# Designing a minibinder against SpoVG

The target is the bacterial putative septation protein SpoVG.

Target sequence: MQVTEVRIRKVGQDGSKMKAVCSVTFDNVFVVHDIKVVEGERGLFVAMPSRRTPAGEFRDIAHPITSDARQTIQEAILKAYQEME

Starting binder: SRDRRLIARMYRELKREINKMFRAGREGGSHEEYDRILEQFVSVVGKYQREIGKFKDTREAIRALRRILREAEAEGVLPSAFRFALEDFIDMLN

Computed backbone of the complex, before any changes:
């Protein structure tokens, strides 16, 4: 599994910790939208998209299920974010 | 001890934010509200990473973080952003 494209835009007002929203394309064939970049004390944090279900829970609609997949996604997004500066 | 009081404060503050997220879901909260709670949760994790990262013995802090995970997942579905932040904190302390 490779990240083949990241499209990213800065968001939020002054003082907001929500810094960017992006989409990630995998292997040129599959895209996940609404991934958030949040500023934490020890650096940037990547949050996978979630939705509120009819049962009243916020649930991920997409997320990595292995540490390697998580790392691949996170590194690609953070690299794209740093390149925007 | 001072270390135990700091760990107890961490436990309460992190659980409060998780419980706020669960309540927002039940009360029909918006996605903007979810994002704000997540922002605050990440900020609180960072605060305690600084304070507890200085400890010589982190075993009690790790147990508290694992307890937060277990209790949260017993109450409801914990989104990966919250779970990963806690797991990363545990990994930092190992």
């Amino acid at each position: 599994m490779q990240v083949t494209e990241v499209r990213i835009r800065k968001v939020g007002q002054d003082g907001s910790k929500m810094k960017a929203v992006c989409s990630v394309t995998f292997d040129n064939v599959f895209v996940v939208h609404d991934i958030k970049v949040v500023e934490g004390e020890r650096g940037l944090f990547v949050a996978m998209p979630s939705r509120r279900t009819p049962a009243g829970e916020f649930r991920d609609i997409a997320h990595p299920i292995t540490s390697d997949a998580r790392q691949t996604i996170q590194e690609a997004i953070l690299k794209a974010y740093q390149e925007m500066e | 001890s001072r270390d135990r009081r700091l760990i107890a404060r961490m436990y309460r503050e992190l659980k409060r934010e998780i419980n706020k997220m669960f309540r927002a879901g039940r009360e029909g909260g918006s996605h903007e509200e979810y994002d704000r709670i997540l922002e605050q949760f990440v900020s609180v994790v960072g605060k305690y990473q600084r304070e507890i990262g200085k400890f010589k013995d982190t075993r009690e802090a790790i147990r508290a973080l694992r307890r937060i995970l277990r209790e949260a997942e017993a109450e409801g579905v914990l989104p990966s952003a919250f779970r990963f932040a806690l797991e990363d904190f545990i990994d930092m302390l190992n």

Every structure here is a prediction, and each verdict on binding comes from computing how the interface rates, not from measurement.

## Gly25Leu and Phe84Arg

Binder Gly25, in helix 1, grazes target Arg52, Gly56 and Phe58, while Phe84, in helix 4, rests on target Pro64 and Arg70. How does changing both compare with the baseline, the best design so far?

The modelled interface deteriorates sharply, leaving no reliable pose. Leucine may crowd a close approach, or arginine may repel target Arg70.

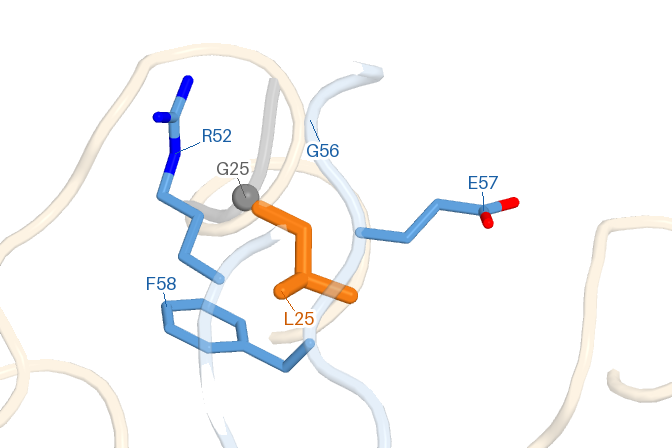
Gly25Leu laid onto the baseline pose near Arg52, Gly56 and Phe58, with the old side chain gray, the new orange and target residues blue. Only one of the repeated predictions is pictured each time, with dashes for its possible hydrogen bonds; some don't hold up in repeat predictions, and the text doesn't count them.

## Tyr34Val and Arg50Gln

In binder helix 2, Tyr34 packs against target Ser50 and Phe58, and Arg50 forms a salt bridge with target Glu41. What do a smaller and a neutral side chain bring?

The modelled interface deteriorates. Val34 reaches only target Phe58, and Gln50 touches Glu41 without the charge pairing. Either loss could be responsible.

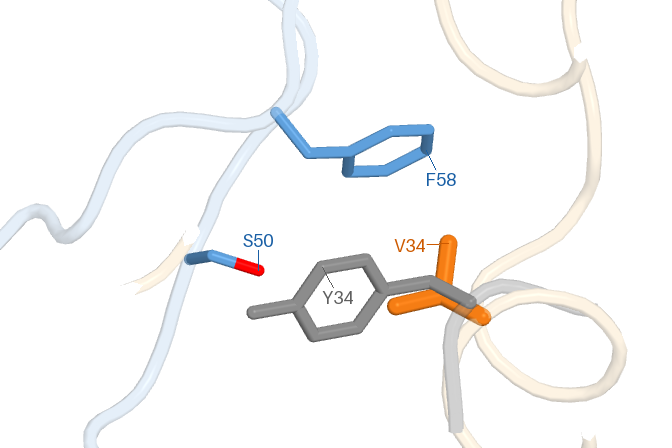
Tyr34Val beside target Ser50 and Phe58.

## Tyr34Asp and Val77Ser

Binder loop residue Val77 lies against target Glu57 and Arg59. What if it turns polar while Tyr34, on target Ser50 and Phe58, turns acidic?

A steep deterioration follows, and the model cannot place the binder with confidence. Both changes remove nonpolar surface, and aspartate probably makes a poor neighbor for target Phe58.

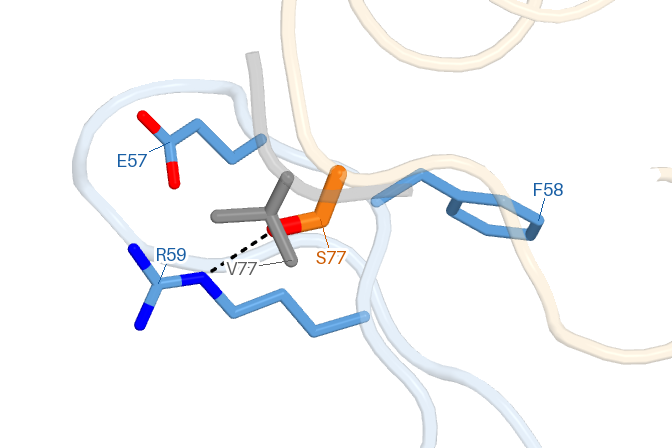
Val77Ser with target Glu57, Phe58 and Arg59.

## Gly29Leu and Val42His

Gly29, in a binder loop, brushes target Arg52 and Phe58, and Val42, in helix 2, packs on target Phe45. How do larger residues fare?

The modelled interface deteriorates badly, with no dependable pose. Histidine may be too polar for this patch, or the loop may need glycine's flexibility.

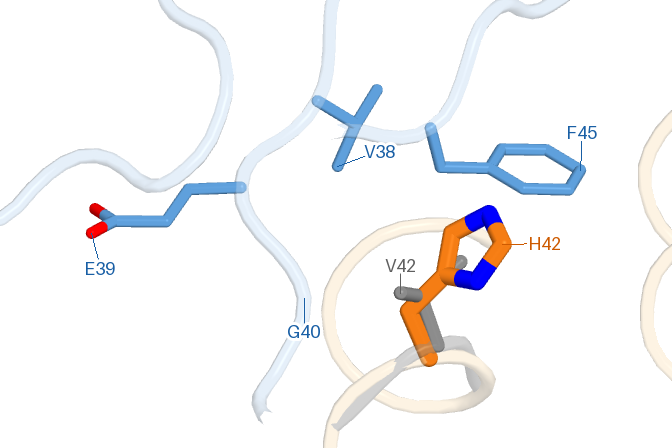
Val42His laid onto the baseline pose near target Val38 and Phe45.

## Leu38Phe, Val77Pro and Ser80Thr

Binder Leu38, in helix 2, hardly reaches target Ala47. Val77 touches target Glu57 and Arg59, and Ser80, in helix 4, hydrogen-bonds to target Asp60. What do these changes do?

The modelled interface improves, and all three enter the baseline. Phe38 packs on target Val38, Pro77 keeps valine's partners, and Thr80 retains the hydrogen bonds while packing on target Asp60 and His63. Fuller packing plausibly explains the shared gain.

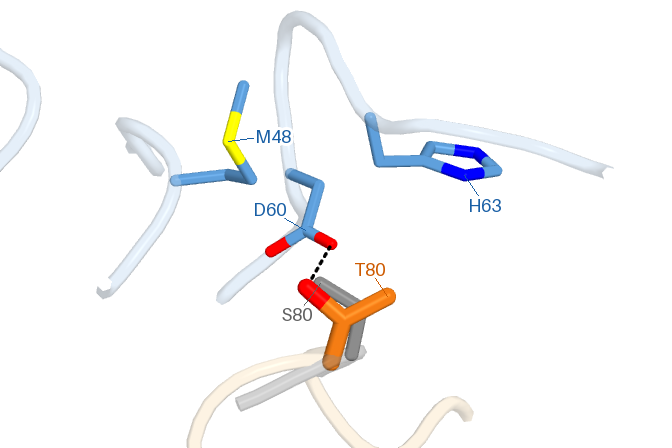
Ser80Thr beside target Met48, Asp60 and His63.

## Gly76Thr and Pro77Tyr

Binder Gly76 has no stable target contact, and Pro77 sits on target Glu57 and Arg59. What happens when both loop positions gain hydroxyl groups?

Again the modelled interface improves, and the pair is carried forward. Thr76 hydrogen-bonds to target Glu57, while Tyr77 packs on target Arg59 and Asp60 and hydrogen-bonds to the latter. The hydroxyls likely suit these acidic partners.

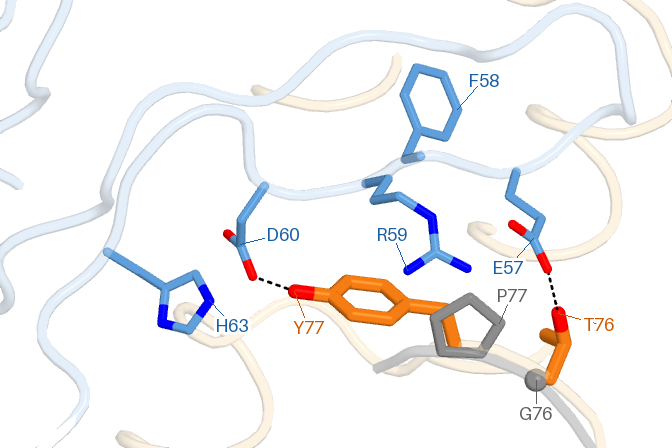
Gly76Thr and Pro77Tyr along target Glu57, Arg59 and Asp60.

## His31Asn and Ala85Leu

Binder His31, in helix 2, packs on target Ser50 and hydrogen-bonds to its backbone. Ala85, in helix 4, touches target Phe45. What comes of shrinking one and enlarging the other?

This variant improves the modelled interface and becomes the baseline. Asn31 keeps the bond and packs on target Arg51, and binder Tyr34 gains a hydrogen bond to target Ser50. Leu85 and binder Phe38 both meet target Phe45, perhaps covering its ring better, although binder Val42 loses that contact.

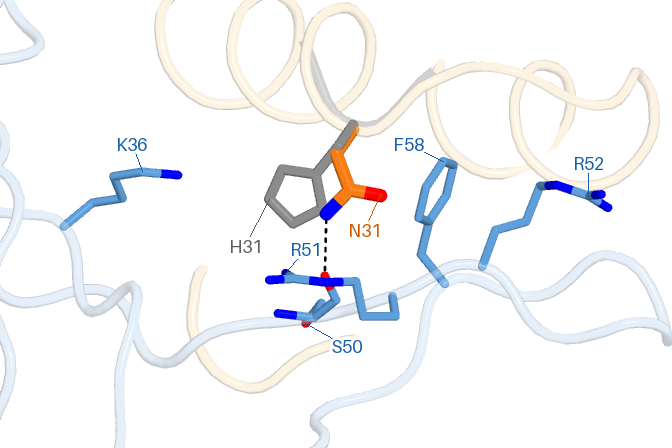
His31Asn near target Ser50 and Arg51.

## Val42Glu and Tyr77Glu

Binder Val42 now packs on target Lys17 and Val38, and Tyr77 engages target Arg59 and Asp60. How does glutamate do at both sites?

The modelled interface deteriorates severely, and no convincing pose emerges. Despite the nearby positive charges, Glu42 would face nonpolar target Val38 and Glu77 acidic Asp60, both plausible mismatches.

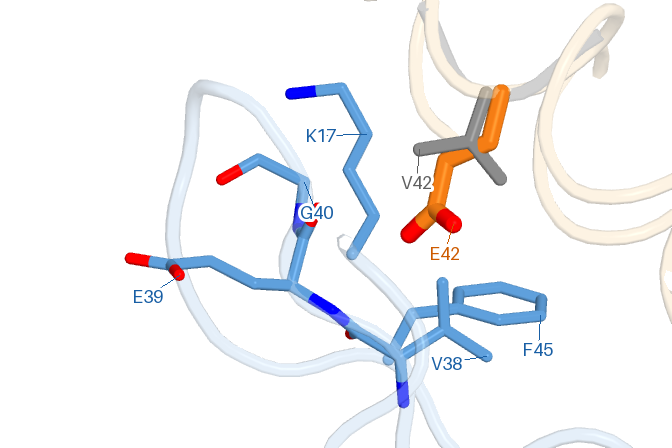
Val42Glu laid onto the baseline pose near target Lys17 and Val38.

## Glu39Arg and Phe84Ile

Binder Glu39, in helix 2, hydrogen-bonds to target Ser16 and the Lys17 backbone. Phe84 spans target Phe45, Pro64 and Arg70. What follows from reversing the charge and removing the ring?

The result is a large deterioration in the modelled interface. Arg39 packs on target Lys17 and Met18 without hydrogen bonds, Ile84 only skims target Arg70, and binder Asp88 loses its salt bridge to that arginine. Lost ring packing or repulsion from target Lys17 may be to blame.

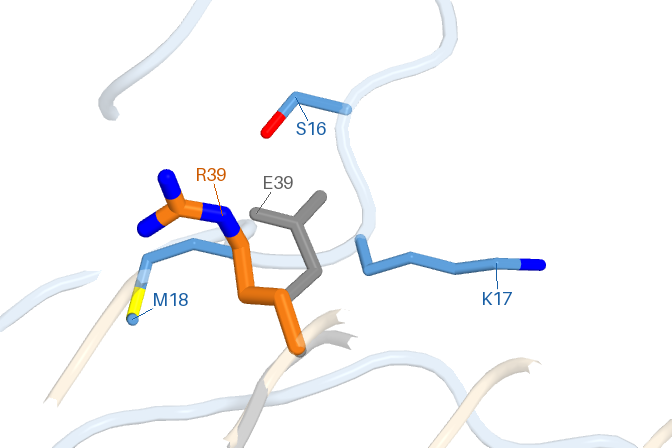
Glu39Arg beside target Ser16, Lys17 and Met18.

## Ala24Trp and Gln49Asn

Binder Ala24, in helix 1, lightly touches target Arg52 and Phe58, while Gln49, in helix 2, packs on target Glu41. What is the effect of changing both?

The modelled interface deteriorates greatly, and the binder adopts a different pose. Trp24 lands on target His33, with Asn49 just brushing target Gln13. Tryptophan may not fit the original arrangement.

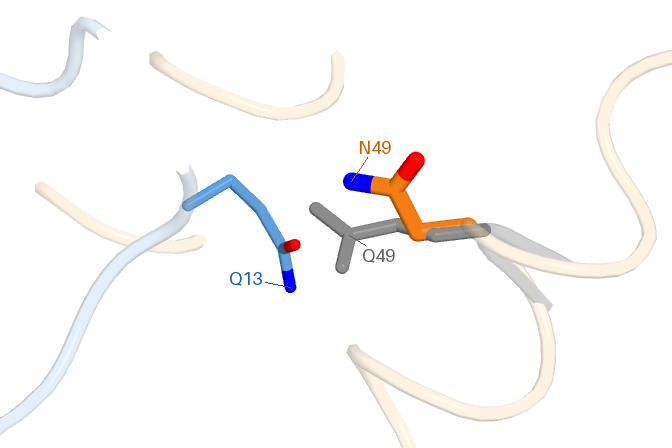
Gln49Asn near target Gln13, with the old binder laid onto the new pose.

## Phe38Ala, Pro79Val and Ala81Ser

Binder Phe38 packs on target Val38 and Phe45, and loop residue Pro79 on target Phe58. Ala81, in helix 4, grazes target Phe45, Ala47 and Asp60. How does this variant compare?

Its modelled interface deteriorates markedly. Val79 still meets target Phe58 and Ser81 packs on target Phe45 and Ala47, but Ala38 holds no lasting contact. The missing ring is the likeliest cause, though it is not tested alone.

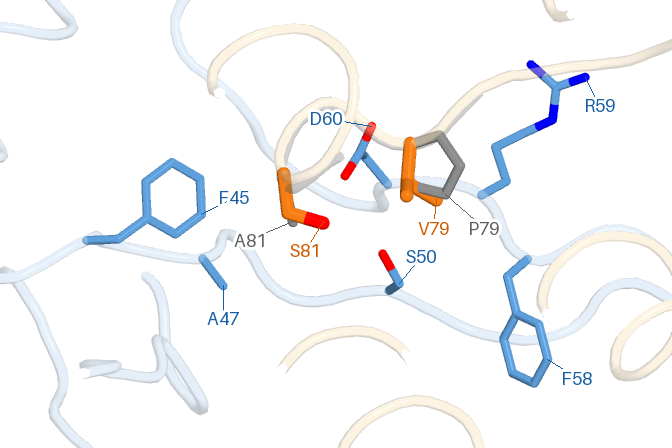
Pro79Val and Ala81Ser near target Phe45, Ala47 and Phe58.

## Gly29Ile, Tyr34Met and Phe38Leu

Binder Gly29 skims target Arg52 and Phe58, Tyr34 engages target Ser50 and Phe58, and Phe38 covers target Val38 and Phe45. What if all three become aliphatic?

The modelled interface deteriorates steeply. Ile29 gains nothing, Met34 keeps only target Phe58, and Leu38 shifts to target Met18. Nonpolar character alone apparently cannot replace the rings' shape and tyrosine's hydroxyl.

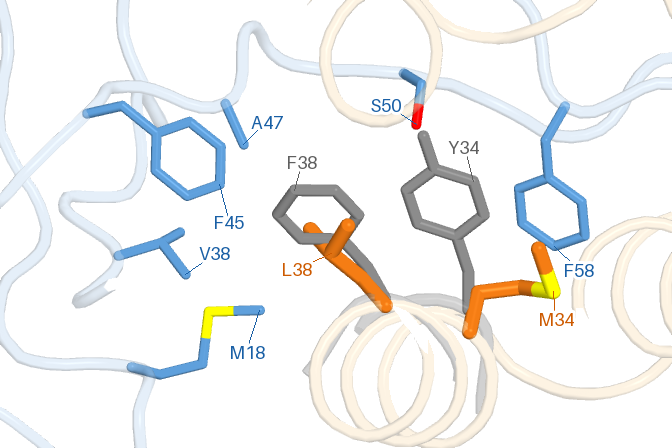
Tyr34Met and Phe38Leu among target Met18, Val38, Phe45, Ser50 and Phe58.

## Arg50Tyr, Pro79Arg and Thr80Met

Binder Arg50 pairs with target Glu41, Pro79 rests on target Phe58, and Thr80 hydrogen-bonds to target Asp60. Where do these changes lead?

They bring a major deterioration in the modelled interface. Arg79 gains hydrogen bonds to target Met48 and Ser50 and a salt bridge with Asp60, but leaves Phe58. Tyr50 loses target Glu41, Met80 loses the side-chain hydrogen bond, and binder Tyr34 lets go of target Ser50. The new polar contacts seemingly cannot repay those losses.

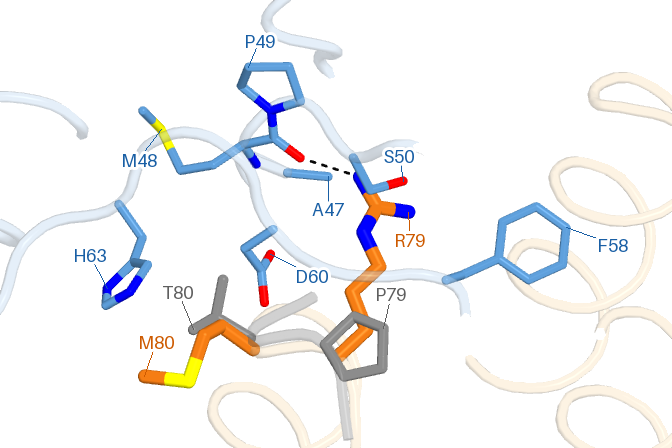
Pro79Arg and Thr80Met near target Met48, Ser50, Phe58 and Asp60.

## Ala24Gly, Gly25Asn and Glu39Phe

Binder Ala24 and Gly25 lie just within reach of target Arg52 and Phe58, and Glu39 bonds to target Ser16 and Lys17. What happens when all three change?

The modelled interface deteriorates drastically, with no credible pose to inspect. Gly24 could loosen helix 1, or Asn25 or Phe39 could crowd the target.

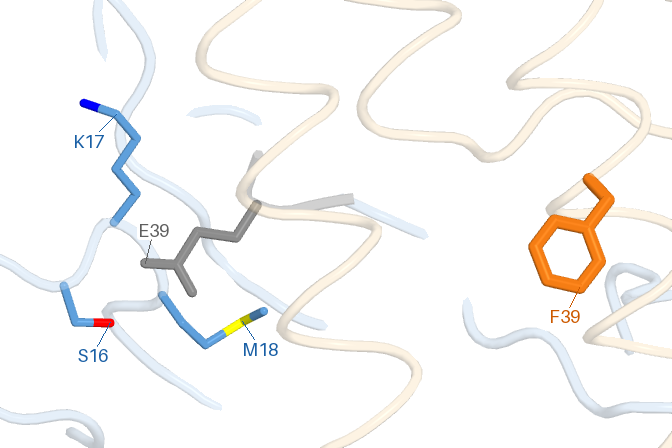
Glu39Phe laid onto the baseline pose near target Ser16, Lys17 and Met18.

## Phe22Trp and Glu39Leu

Binder Phe22, in helix 1, scarcely touches target Gly56, while Glu39 hydrogen-bonds to the target's Ser16 and Lys17 loop. What do tryptophan and leucine offer?

The modelled interface holds about level, and the baseline stays. Trp22 remains peripheral, while Leu39 packs on target Lys17, Met18 and Val38. That packing may offset the lost hydrogen bonds.

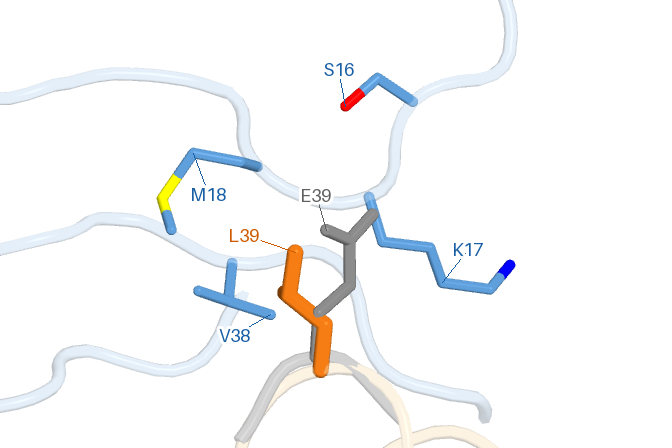
Glu39Leu with target Ser16, Lys17, Met18 and Val38.

## Gly28Gln, Val42Lys and Gln49Asn

Binder loop residue Gly28 brushes target Arg52, Val42 packs on target Lys17 and Val38, and Gln49 touches target Glu41. How does this combination fare?

No trustworthy pose survives, and the modelled interface deteriorates heavily. Lys42 would bring positive charge beside target Lys17 and nonpolar Val38, though the other changes may contribute.

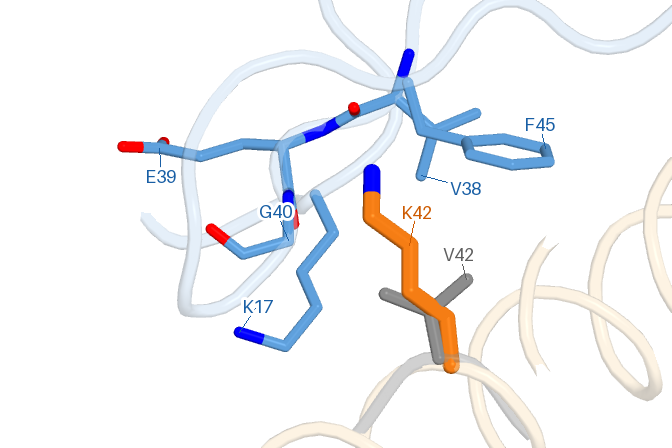
Val42Lys laid onto the baseline pose near target Lys17 and Val38.

## Met21Tyr and Phe84Glu

Binder Met21, in helix 1, packs on target Phe58, and Phe84 on target Phe45, Pro64 and Arg70. What results from tyrosine and glutamate here?

The modelled interface deteriorates by a wide margin. Tyr21 adds a hydrogen bond to the target Phe58 backbone, but binder Arg26 loses its backbone bond to target Gly56. Glu84 forms a salt bridge with target Arg70 while abandoning Phe45 and Pro64, suggesting that the ring's packing matters more than charge pairing.

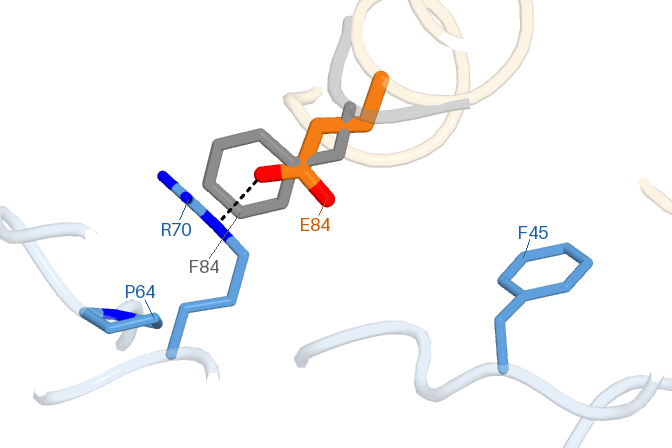
Phe84Glu beside target Phe45, Pro64 and Arg70.

## Met21Phe, Tyr34Trp and Phe38Ala

Binder Met21 and Tyr34 both pack on target Phe58, and Phe38 on target Val38 and Phe45. What if the first two grow while the third shrinks?

The modelled interface deteriorates sharply, and the binder's placement becomes uncertain. Larger rings may crowd target Phe58, while Ala38 probably leaves a gap.

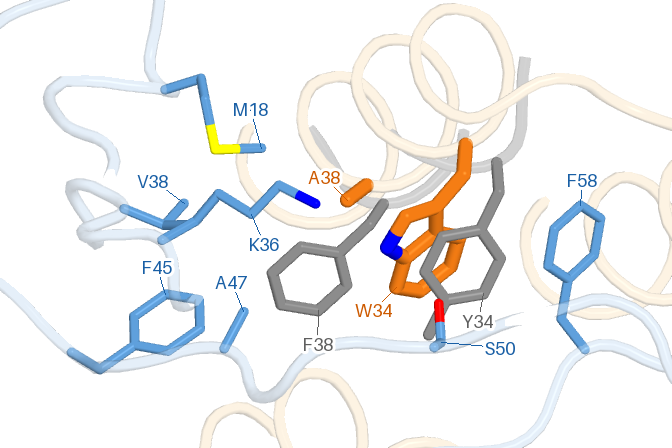
Tyr34Trp and Phe38Ala near target Val38, Phe45, Ser50 and Phe58.

## What SpoVG wants from a binder

The best design carries His31Asn, Leu38Phe, Gly76Thr, Val77Tyr, Ser80Thr and Ala85Leu. Its predicted interface is confident and much improved over the start.

Final binder: SRDRRLIARMYRELKREINKMFRAGREGGSNEEYDRIFEQFVSVVGKYQREIGKFKDTREAIRALRRILREAEAETYLPTAFRFLLEDFIDMLN

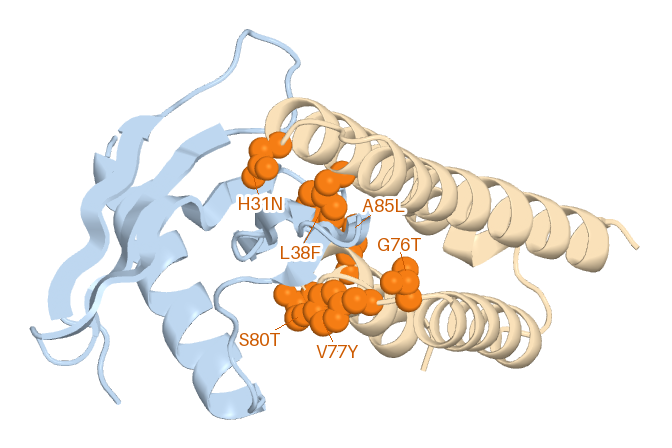
The final complex, with the target pale blue, the binder pale orange and the changed side chains as orange spheres.

The predictions favor nonpolar cover for two target patches. Binder Phe38, Val42, Phe84 and Leu85 cover the area around target Val38, Phe45 and Pro64, while binder Met21, Tyr34 and Pro79 surround target Phe58.

Around these patches, the models favor matched polar groups. Binder Asn31 and Tyr34 hydrogen-bond to target Ser50, and the hydroxyls of Thr76, Tyr77 and Thr80 serve target Glu57 and Asp60. Salt bridges join binder Asp35, Arg50 and Asp88 to target Lys36, Glu41 and Arg70, respectively. Binder position 39 appears to accept glutamate or leucine.

Because the changes come in groups, individual contributions remain inferences. Still, the predictions argue against replacing the binder's rings at 34, 38 and 84, putting polar or charged residues at 42, enlarging Ala24 or the glycines at 25, 28 and 29, and trading nonpolar packing for a salt bridge.